# Mutational analysis of an antibody Fv against a streptococcal DNA-binding protein

The starting design was an antibody Fv, comprising heavy-chain (HC) and light-chain (LC) variable domains, modelled against a short loop and its flanking helices in a DNA-binding protein from Streptococcus.

Starting design: VH: QVQLVQSGAEVKKPGASVKVSCKAFGYTFTRNPIHWVRQAPGQGLEWVGWINVKLGFTKYAQKFQGRVTMTRDTSISTAYMELSRLRSDDTAVYYCARIALRDGGLFFDVWGQGTMVTVSS VL: DIQMTQSPSSVSASVGDRVTIACRASQDVGYAVNWYQQRPGKAPQLLIYAASKLQSGVPSRFSGSGSGTDFTLTINSLQPEDFATYYCQQNFDYPLTFGGGTKLEIK

Target: MRKRSLREIRKHRRLTQEELALQTGISIRTIARYEKDVAMLRRAKYEKLRLIAAALSVSVDDIFLDDTSVFMKLKH

Residues were numbered sequentially along each chain, without an antibody numbering scheme. LC Phe92, Asp93 and Tyr94 in CDR-L3 ran along target Gly25 to Arg29, and HC Trp50 also lay against that glycine. HC Pro33, Leu101 and Leu106 gathered around target Leu22, while HC Phe57 reached target Leu51. All structures and binding effects described here came from computational prediction, not from laboratory measurement.

## 1. HC Gly104Val, LC Phe92Tyr and LC Tyr94Ser

Combining HC Gly104Val with LC Phe92Tyr and Tyr94Ser gave a large predicted loss against the starting design, the first incumbent. No reliable pose emerged. LC Tyr94 had covered target Gly25, Ile26 and Ser27, which serine was probably too small to do, although the mutations could not be assessed separately.

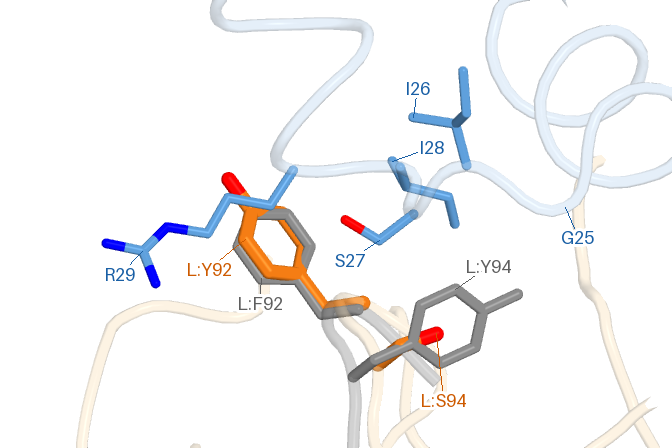
LC Phe92Tyr and Tyr94Ser are overlaid on the incumbent's pose beside target Gly25 to Arg29, with old side chains gray, new ones orange and target residues blue. Here and below, any dashes link polar atoms that lie close in one sampled model; the text counts only contacts that most of the models share.

## 2. HC Pro33Ala, Leu101Lys and Leu106Phe

A large predicted loss followed HC Pro33Ala, Leu101Lys and Leu106Phe. All three original residues had packed against target Leu22, and the mutant could not be placed with confidence. Changing size and charge together may have disrupted this nonpolar cluster.

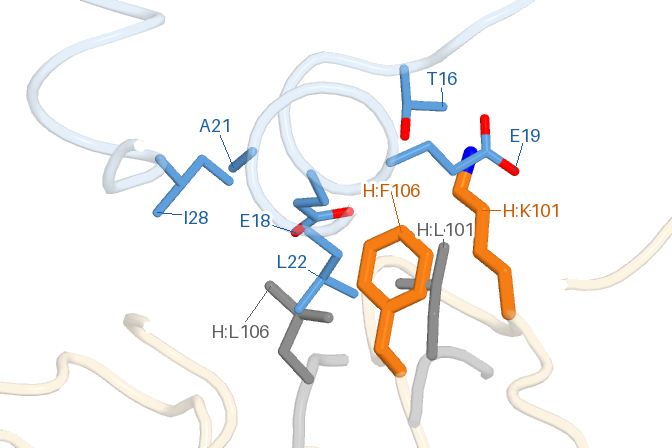
HC Leu106Phe and Leu101Lys are shown with target Glu18, Glu19, Leu22 and Ile28.

## 3. HC Phe57Arg

HC Phe57Arg left predicted binding essentially unchanged and was not retained. Arginine rested against target Leu51 as phenylalanine had, suggesting that its aliphatic stem could stand in for the ring at this CDR-H2 position.

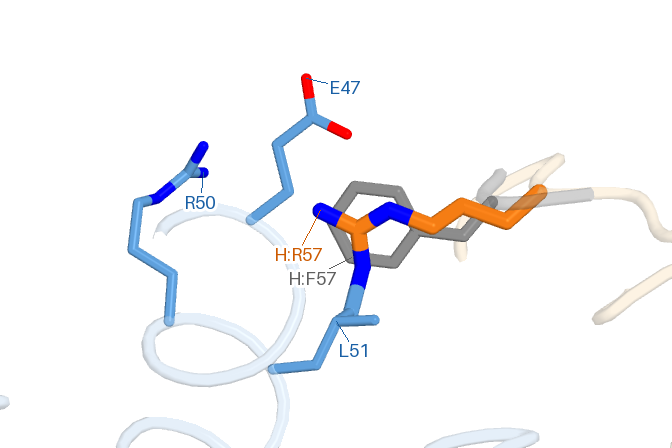
HC Phe57Arg appears beside target Glu47, Arg50 and Leu51.

## 4. HC Leu101Lys

On its own, HC Leu101Lys caused a large predicted loss. The CDR-H3 leucine had lain across target Glu18, Glu19 and Leu22, whereas the mutant had no dependable pose. Nearby glutamates were thus not enough to make lysine favorable, and this mutation could have sufficed for the loss in mutant 2.

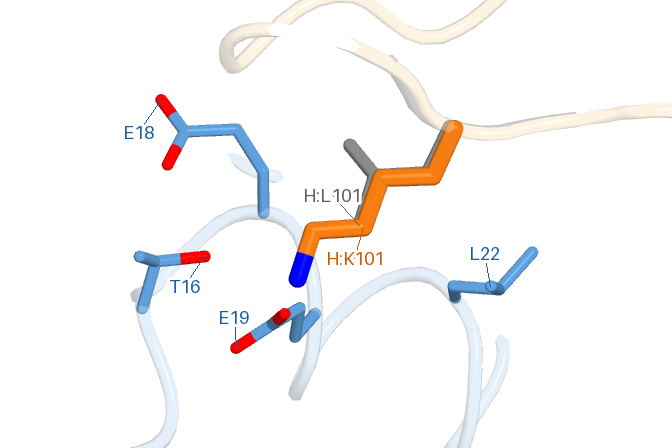
HC Leu101Lys is superimposed on the incumbent's pose near target Glu18, Glu19 and Leu22.

## 5. HC Val53Pro, Phe57Ser and Ile99Tyr

HC Val53Pro, Phe57Ser and Ile99Tyr produced a large predicted gain, and all three passed into the new incumbent. The contacts did not explain it. HC position 53 stayed clear of the target, Ser57 gave up the contact with target Leu51, and HC Tyr99 only grazed target Leu22, as isoleucine had.

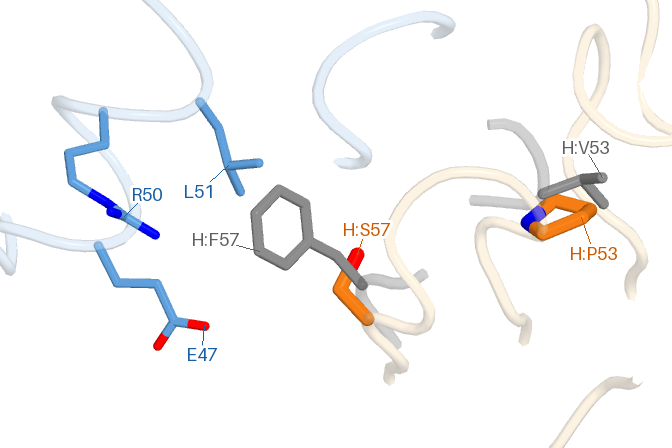
HC Phe57Ser and Val53Pro are drawn with target Glu47, Arg50 and Leu51.

## 6. HC Pro33Phe, LC Phe92Tyr and LC Tyr94Lys

The mutant carrying HC Pro33Phe with LC Phe92Tyr and Tyr94Lys showed a large predicted loss. The pose shifted, and HC Phe33 met target Gly25 instead of Leu22. LC Lys94 kept the hydrogen bond to the target Gly25 backbone but lost the ring's packing, while LC Tyr92 preserved its predecessor's contacts. Added bulk at HC 33 and poorer coverage by LC 94 were both plausible causes.

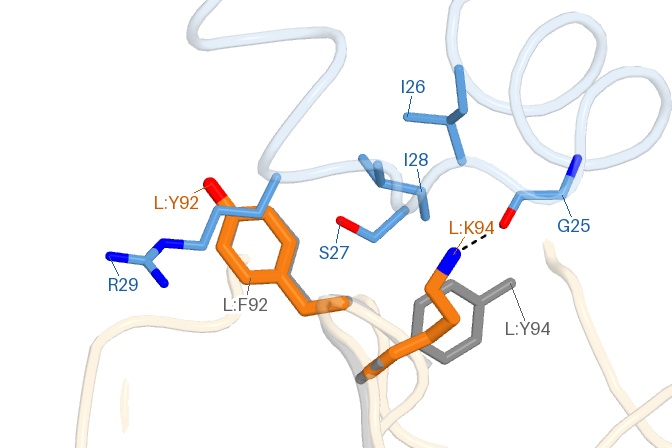
LC Phe92Tyr and Tyr94Lys are shown along target Gly25 to Arg29.

## 7. HC Pro33Ala, HC Tyr99Leu and LC Asp93Ser

Together, HC Pro33Ala, HC Tyr99Leu and LC Asp93Ser led to a large predicted loss, with no trustworthy pose. LC Asp93 had formed a hydrogen bond with target Ser27 and a salt bridge with target Arg29. Neutral serine could not supply that charge, but the HC mutations near target Leu22 may also have contributed.

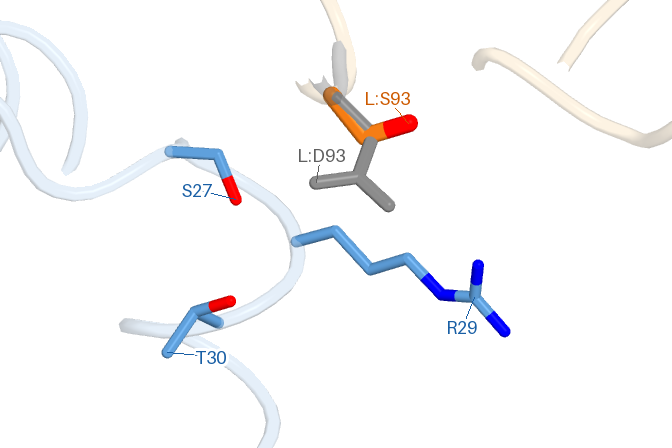
LC Asp93Ser is laid onto the incumbent's pose beside target Ser27, Arg29 and Thr30.

## 8. HC Pro33Tyr, HC Leu101Phe and LC Tyr94Asn

The predicted loss was large for HC Pro33Tyr and Leu101Phe with LC Tyr94Asn. The mutant's placement was uncertain. Aromatic rings may have crowded target Leu22, Glu18 and Glu19, where proline and leucine had fitted, while asparagine offered the target loop less surface than tyrosine.

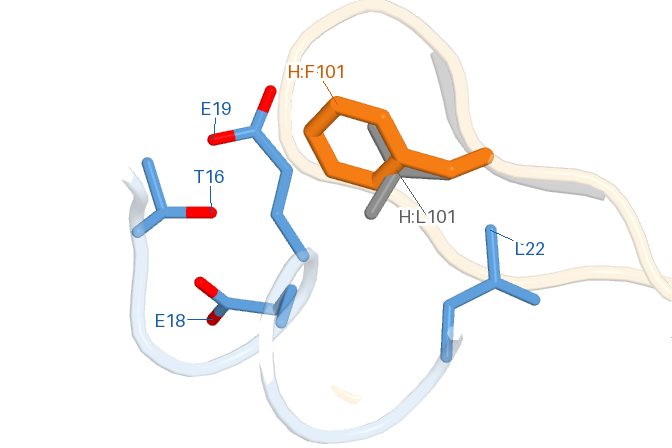
HC Leu101Phe is overlaid on the incumbent's pose with target Glu18, Glu19 and Leu22.

## 9. HC Tyr99Phe, HC Gly104Asn and LC Tyr94Leu

Introducing HC Tyr99Phe, HC Gly104Asn and LC Tyr94Leu resulted in a large predicted loss and left the pose unresolved. Both HC residues had made only marginal contact, whereas LC Tyr94 had packed along the target loop and hydrogen-bonded to it. Losing its ring and hydroxyl was one possible cause; losing glycine's flexibility in CDR-H3 was another.

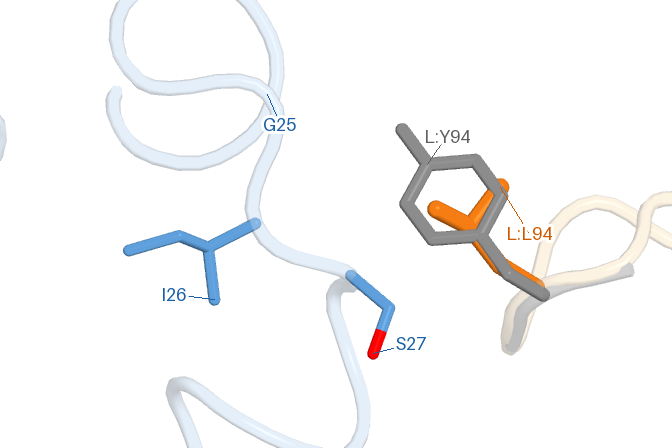
LC Tyr94Leu is placed on the incumbent's pose beside target Gly25, Ile26 and Ser27.

## 10. HC Ser57Arg

HC Ser57Arg was predicted to be neutral, so the incumbent stood. Arginine restored the packing against target Leu51 that serine lacked, suggesting that this contact alone was worth little.

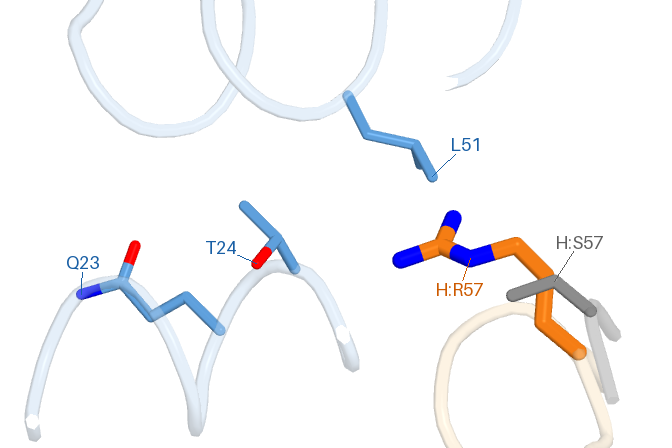
HC Ser57Arg is shown near target Gln23, Thr24 and Leu51.

## 11. LC Ala32Tyr

LC Ala32Tyr brought a predicted gain and was carried forward. The CDR-L1 alanine had scarcely reached target Ile28; tyrosine packed against both Ile28 and Glu18 and hydrogen-bonded to the latter. Hydrogen bonds also appeared from LC Tyr31 to target Glu18 and from LC Gln27 to target Arg29. The ring probably filled unused space while presenting a hydroxyl to the acidic side chain.

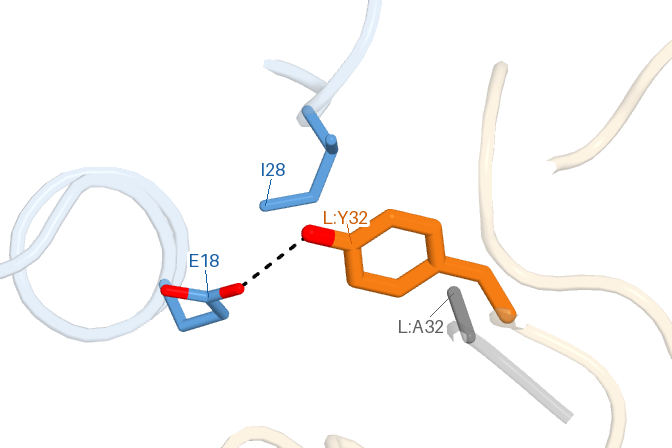
LC Ala32Tyr appears with target Glu18 and Ile28.

## 12. HC Leu101Phe, LC Tyr32Ala and LC Tyr94Asp

With HC Leu101Phe, LC Tyr32Ala and LC Tyr94Asp came a large predicted loss. No credible pose was obtained. The mutant lacked both the tyrosine facing target Glu18 and the one covering target Gly25 to Ser27, so the effect of HC Phe101 could not be separated from theirs.

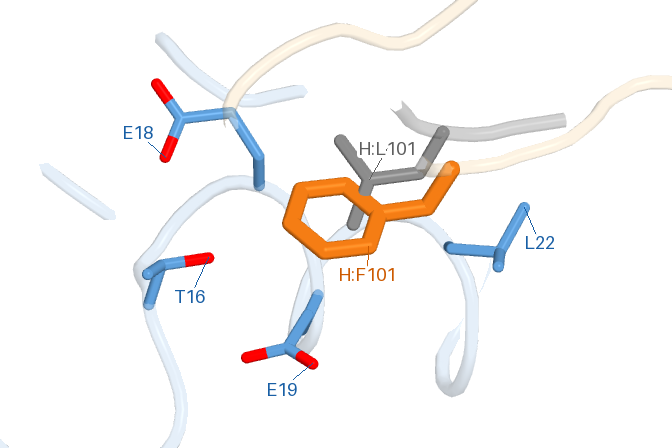
HC Leu101Phe is drawn beside target Thr16, Glu18, Glu19 and Leu22.

## 13. HC Asn52Ser, HC Ala100Ile and LC Phe92Tyr

HC Asn52Ser and Ala100Ile with LC Phe92Tyr made no appreciable predicted difference and were not adopted. LC Tyr92 retained the packing and backbone hydrogen bonds with target Ile28 and Arg29, consistent with either ring serving. HC Ser52 lost the bond to the target Gln23 backbone, and HC Ile100 made no stable contact. HC Tyr99 packing and the hydrogen bonds of LC Gln27 and Tyr94 also lapsed without evident net cost.

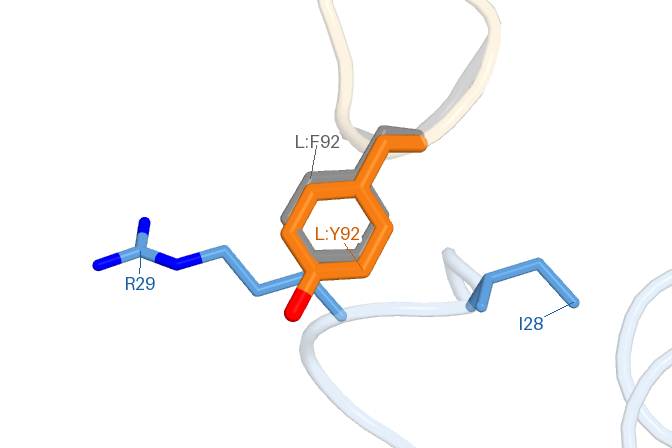
LC Phe92Tyr is shown with target Ile28 and Arg29.

## 14. HC Pro53Val

Predicted binding held level after the reversion HC Pro53Val, and the incumbent kept proline. Neither residue engaged the target, although HC Tyr99 lost its packing against target Leu22. Together with the neutral exchanges at HC 57, this pointed indirectly to HC Tyr99 as the source of the gain in mutant 5.

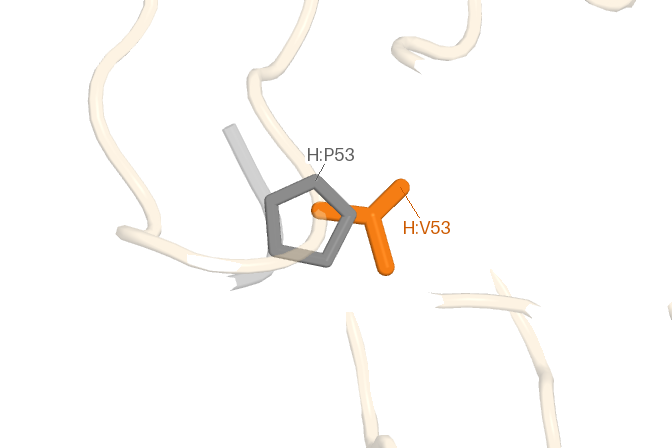
HC Pro53Val is shown with no target residue near enough to draw.

## 15. HC Arg31Ser, HC Ser57Arg and LC Asn91Val

HC Arg31Ser, HC Ser57Arg and LC Asn91Val yielded a predicted gain, making this mutant the incumbent. HC Arg57 packed against target Leu51 and now also hydrogen-bonded to the target Thr24 backbone, while HC Asn52 released target Gln23. HC 31 remained out of contact, and LC 91 still only brushed target Ile28. The new bond may have helped, but arginine alone had been neutral in mutant 10, so credit belonged to the combination.

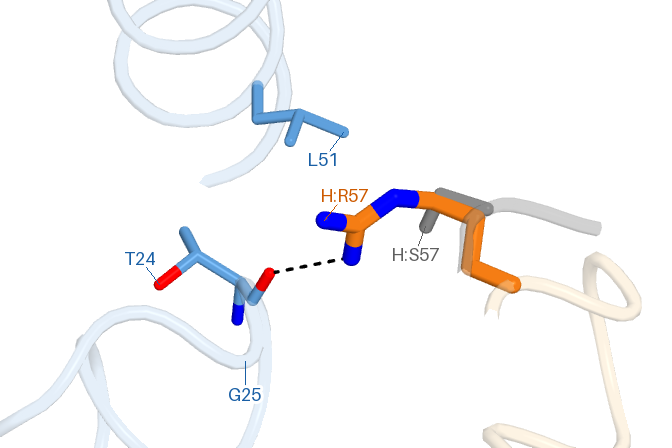
HC Ser57Arg appears beside target Thr24, Gly25 and Leu51.

## 16. HC Arg57Gln, HC Leu101Asn and LC Tyr31Ile

Little predicted change accompanied HC Arg57Gln, HC Leu101Asn and LC Tyr31Ile, and the incumbent remained. HC Gln57 kept only the target Leu51 contact, HC Asn101 kept only target Glu19, and LC Ile31 lost the bond to target Glu18. LC Phe92 and Tyr94 also shed contacts, perhaps offset by HC Asn52 regaining its bond to target Gln23. The tolerance of asparagine suggested that lysine's charge or length, more than polarity itself, had been the difficulty at HC 101.

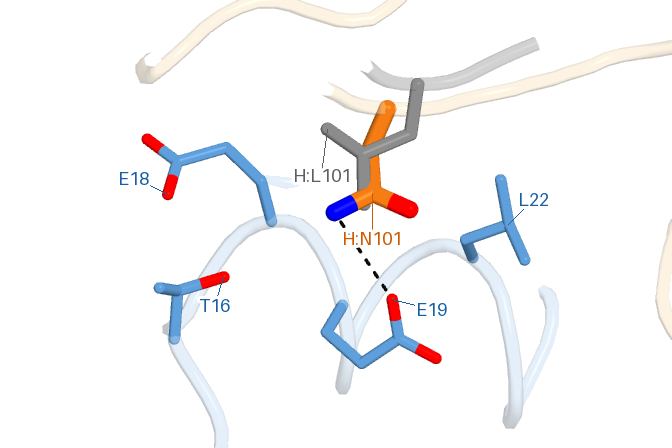
HC Leu101Asn is drawn with target Glu18, Glu19 and Leu22.

## 17. HC Arg57Phe, LC Asp93Leu and LC Leu96Thr

HC Arg57Phe with LC Asp93Leu and Leu96Thr incurred a large predicted loss. LC Leu93 still lay against target Arg29 but formed neither the salt bridge nor the bond to target Ser27. HC Phe57 kept target Leu51 but not the bond to Thr24, and LC 96 stayed off the target. Nearby contacts also rearranged, with HC Leu106 leaving target Ile28. Removal of the aspartate was a likely contributor, as in mutant 7, but was never tested alone.

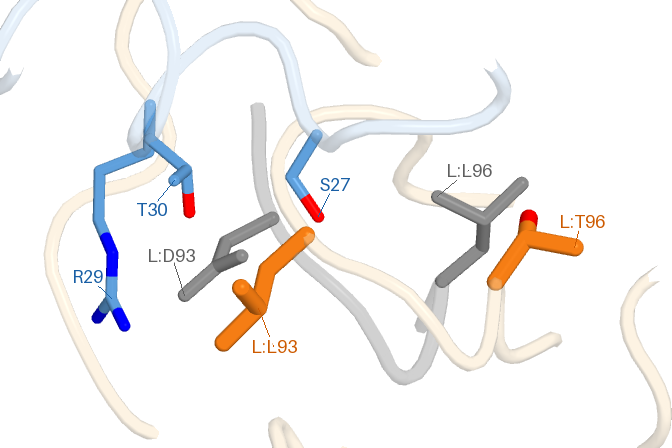
LC Asp93Leu and Leu96Thr are shown with target Ser27, Arg29 and Thr30.

## Final design and target preferences

Mutant 15 ranked best overall, with a large predicted gain over the start and a confidently modelled interface. It carried HC Arg31Ser, Val53Pro, Phe57Arg and Ile99Tyr, with LC Ala32Tyr and Asn91Val.

Final design: VH: QVQLVQSGAEVKKPGASVKVSCKAFGYTFTSNPIHWVRQAPGQGLEWVGWINPKLGRTKYAQKFQGRVTMTRDTSISTAYMELSRLRSDDTAVYYCARYALRDGGLFFDVWGQGTMVTVSS VL: DIQMTQSPSSVSASVGDRVTIACRASQDVGYYVNWYQQRPGKAPQLLIYAASKLQSGVPSRFSGSGSGTDFTLTINSLQPEDFATYYCQQVFDYPLTFGGGTKLEIK

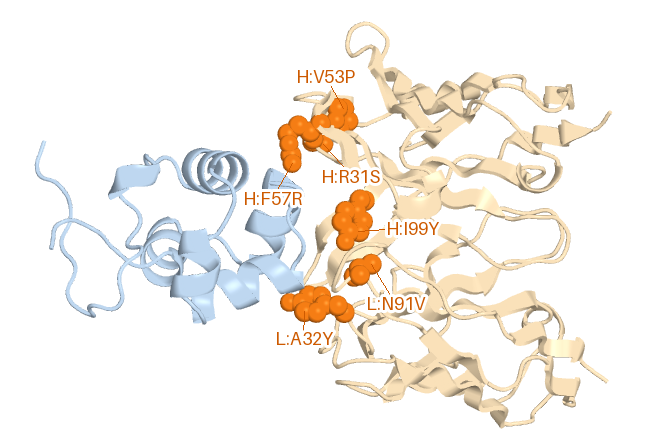
The final complex is shown with the target pale blue, the binder pale orange and side chains differing from the start as orange spheres.

The predictions favored a CDR-L3 matched to target Gly25 through Arg29: phenylalanine or tyrosine at LC 92, aspartate at LC 93 to pair with target Ser27 and Arg29, and tyrosine at LC 94 over the loop. Tyrosine at LC 32, spanning target Glu18 and Ile28, gave the only gain traced to a single mutation. Around target Leu22, the preferred set was compact HC Pro33 with Tyr99 and Leu106, while HC Trp50, never varied, covered target Gly25. HC 101 suited a medium-sized, uncharged side chain. HC 57 was permissive, with arginine able to add a hydrogen bond to the target backbone.

The clearest residue to avoid was lysine at HC 101. Every mutant that replaced HC Pro33, Gly104 or Leu106, replaced LC Asp93 or Tyr94, or placed phenylalanine at HC 101 also showed a large predicted loss, although always alongside other mutations.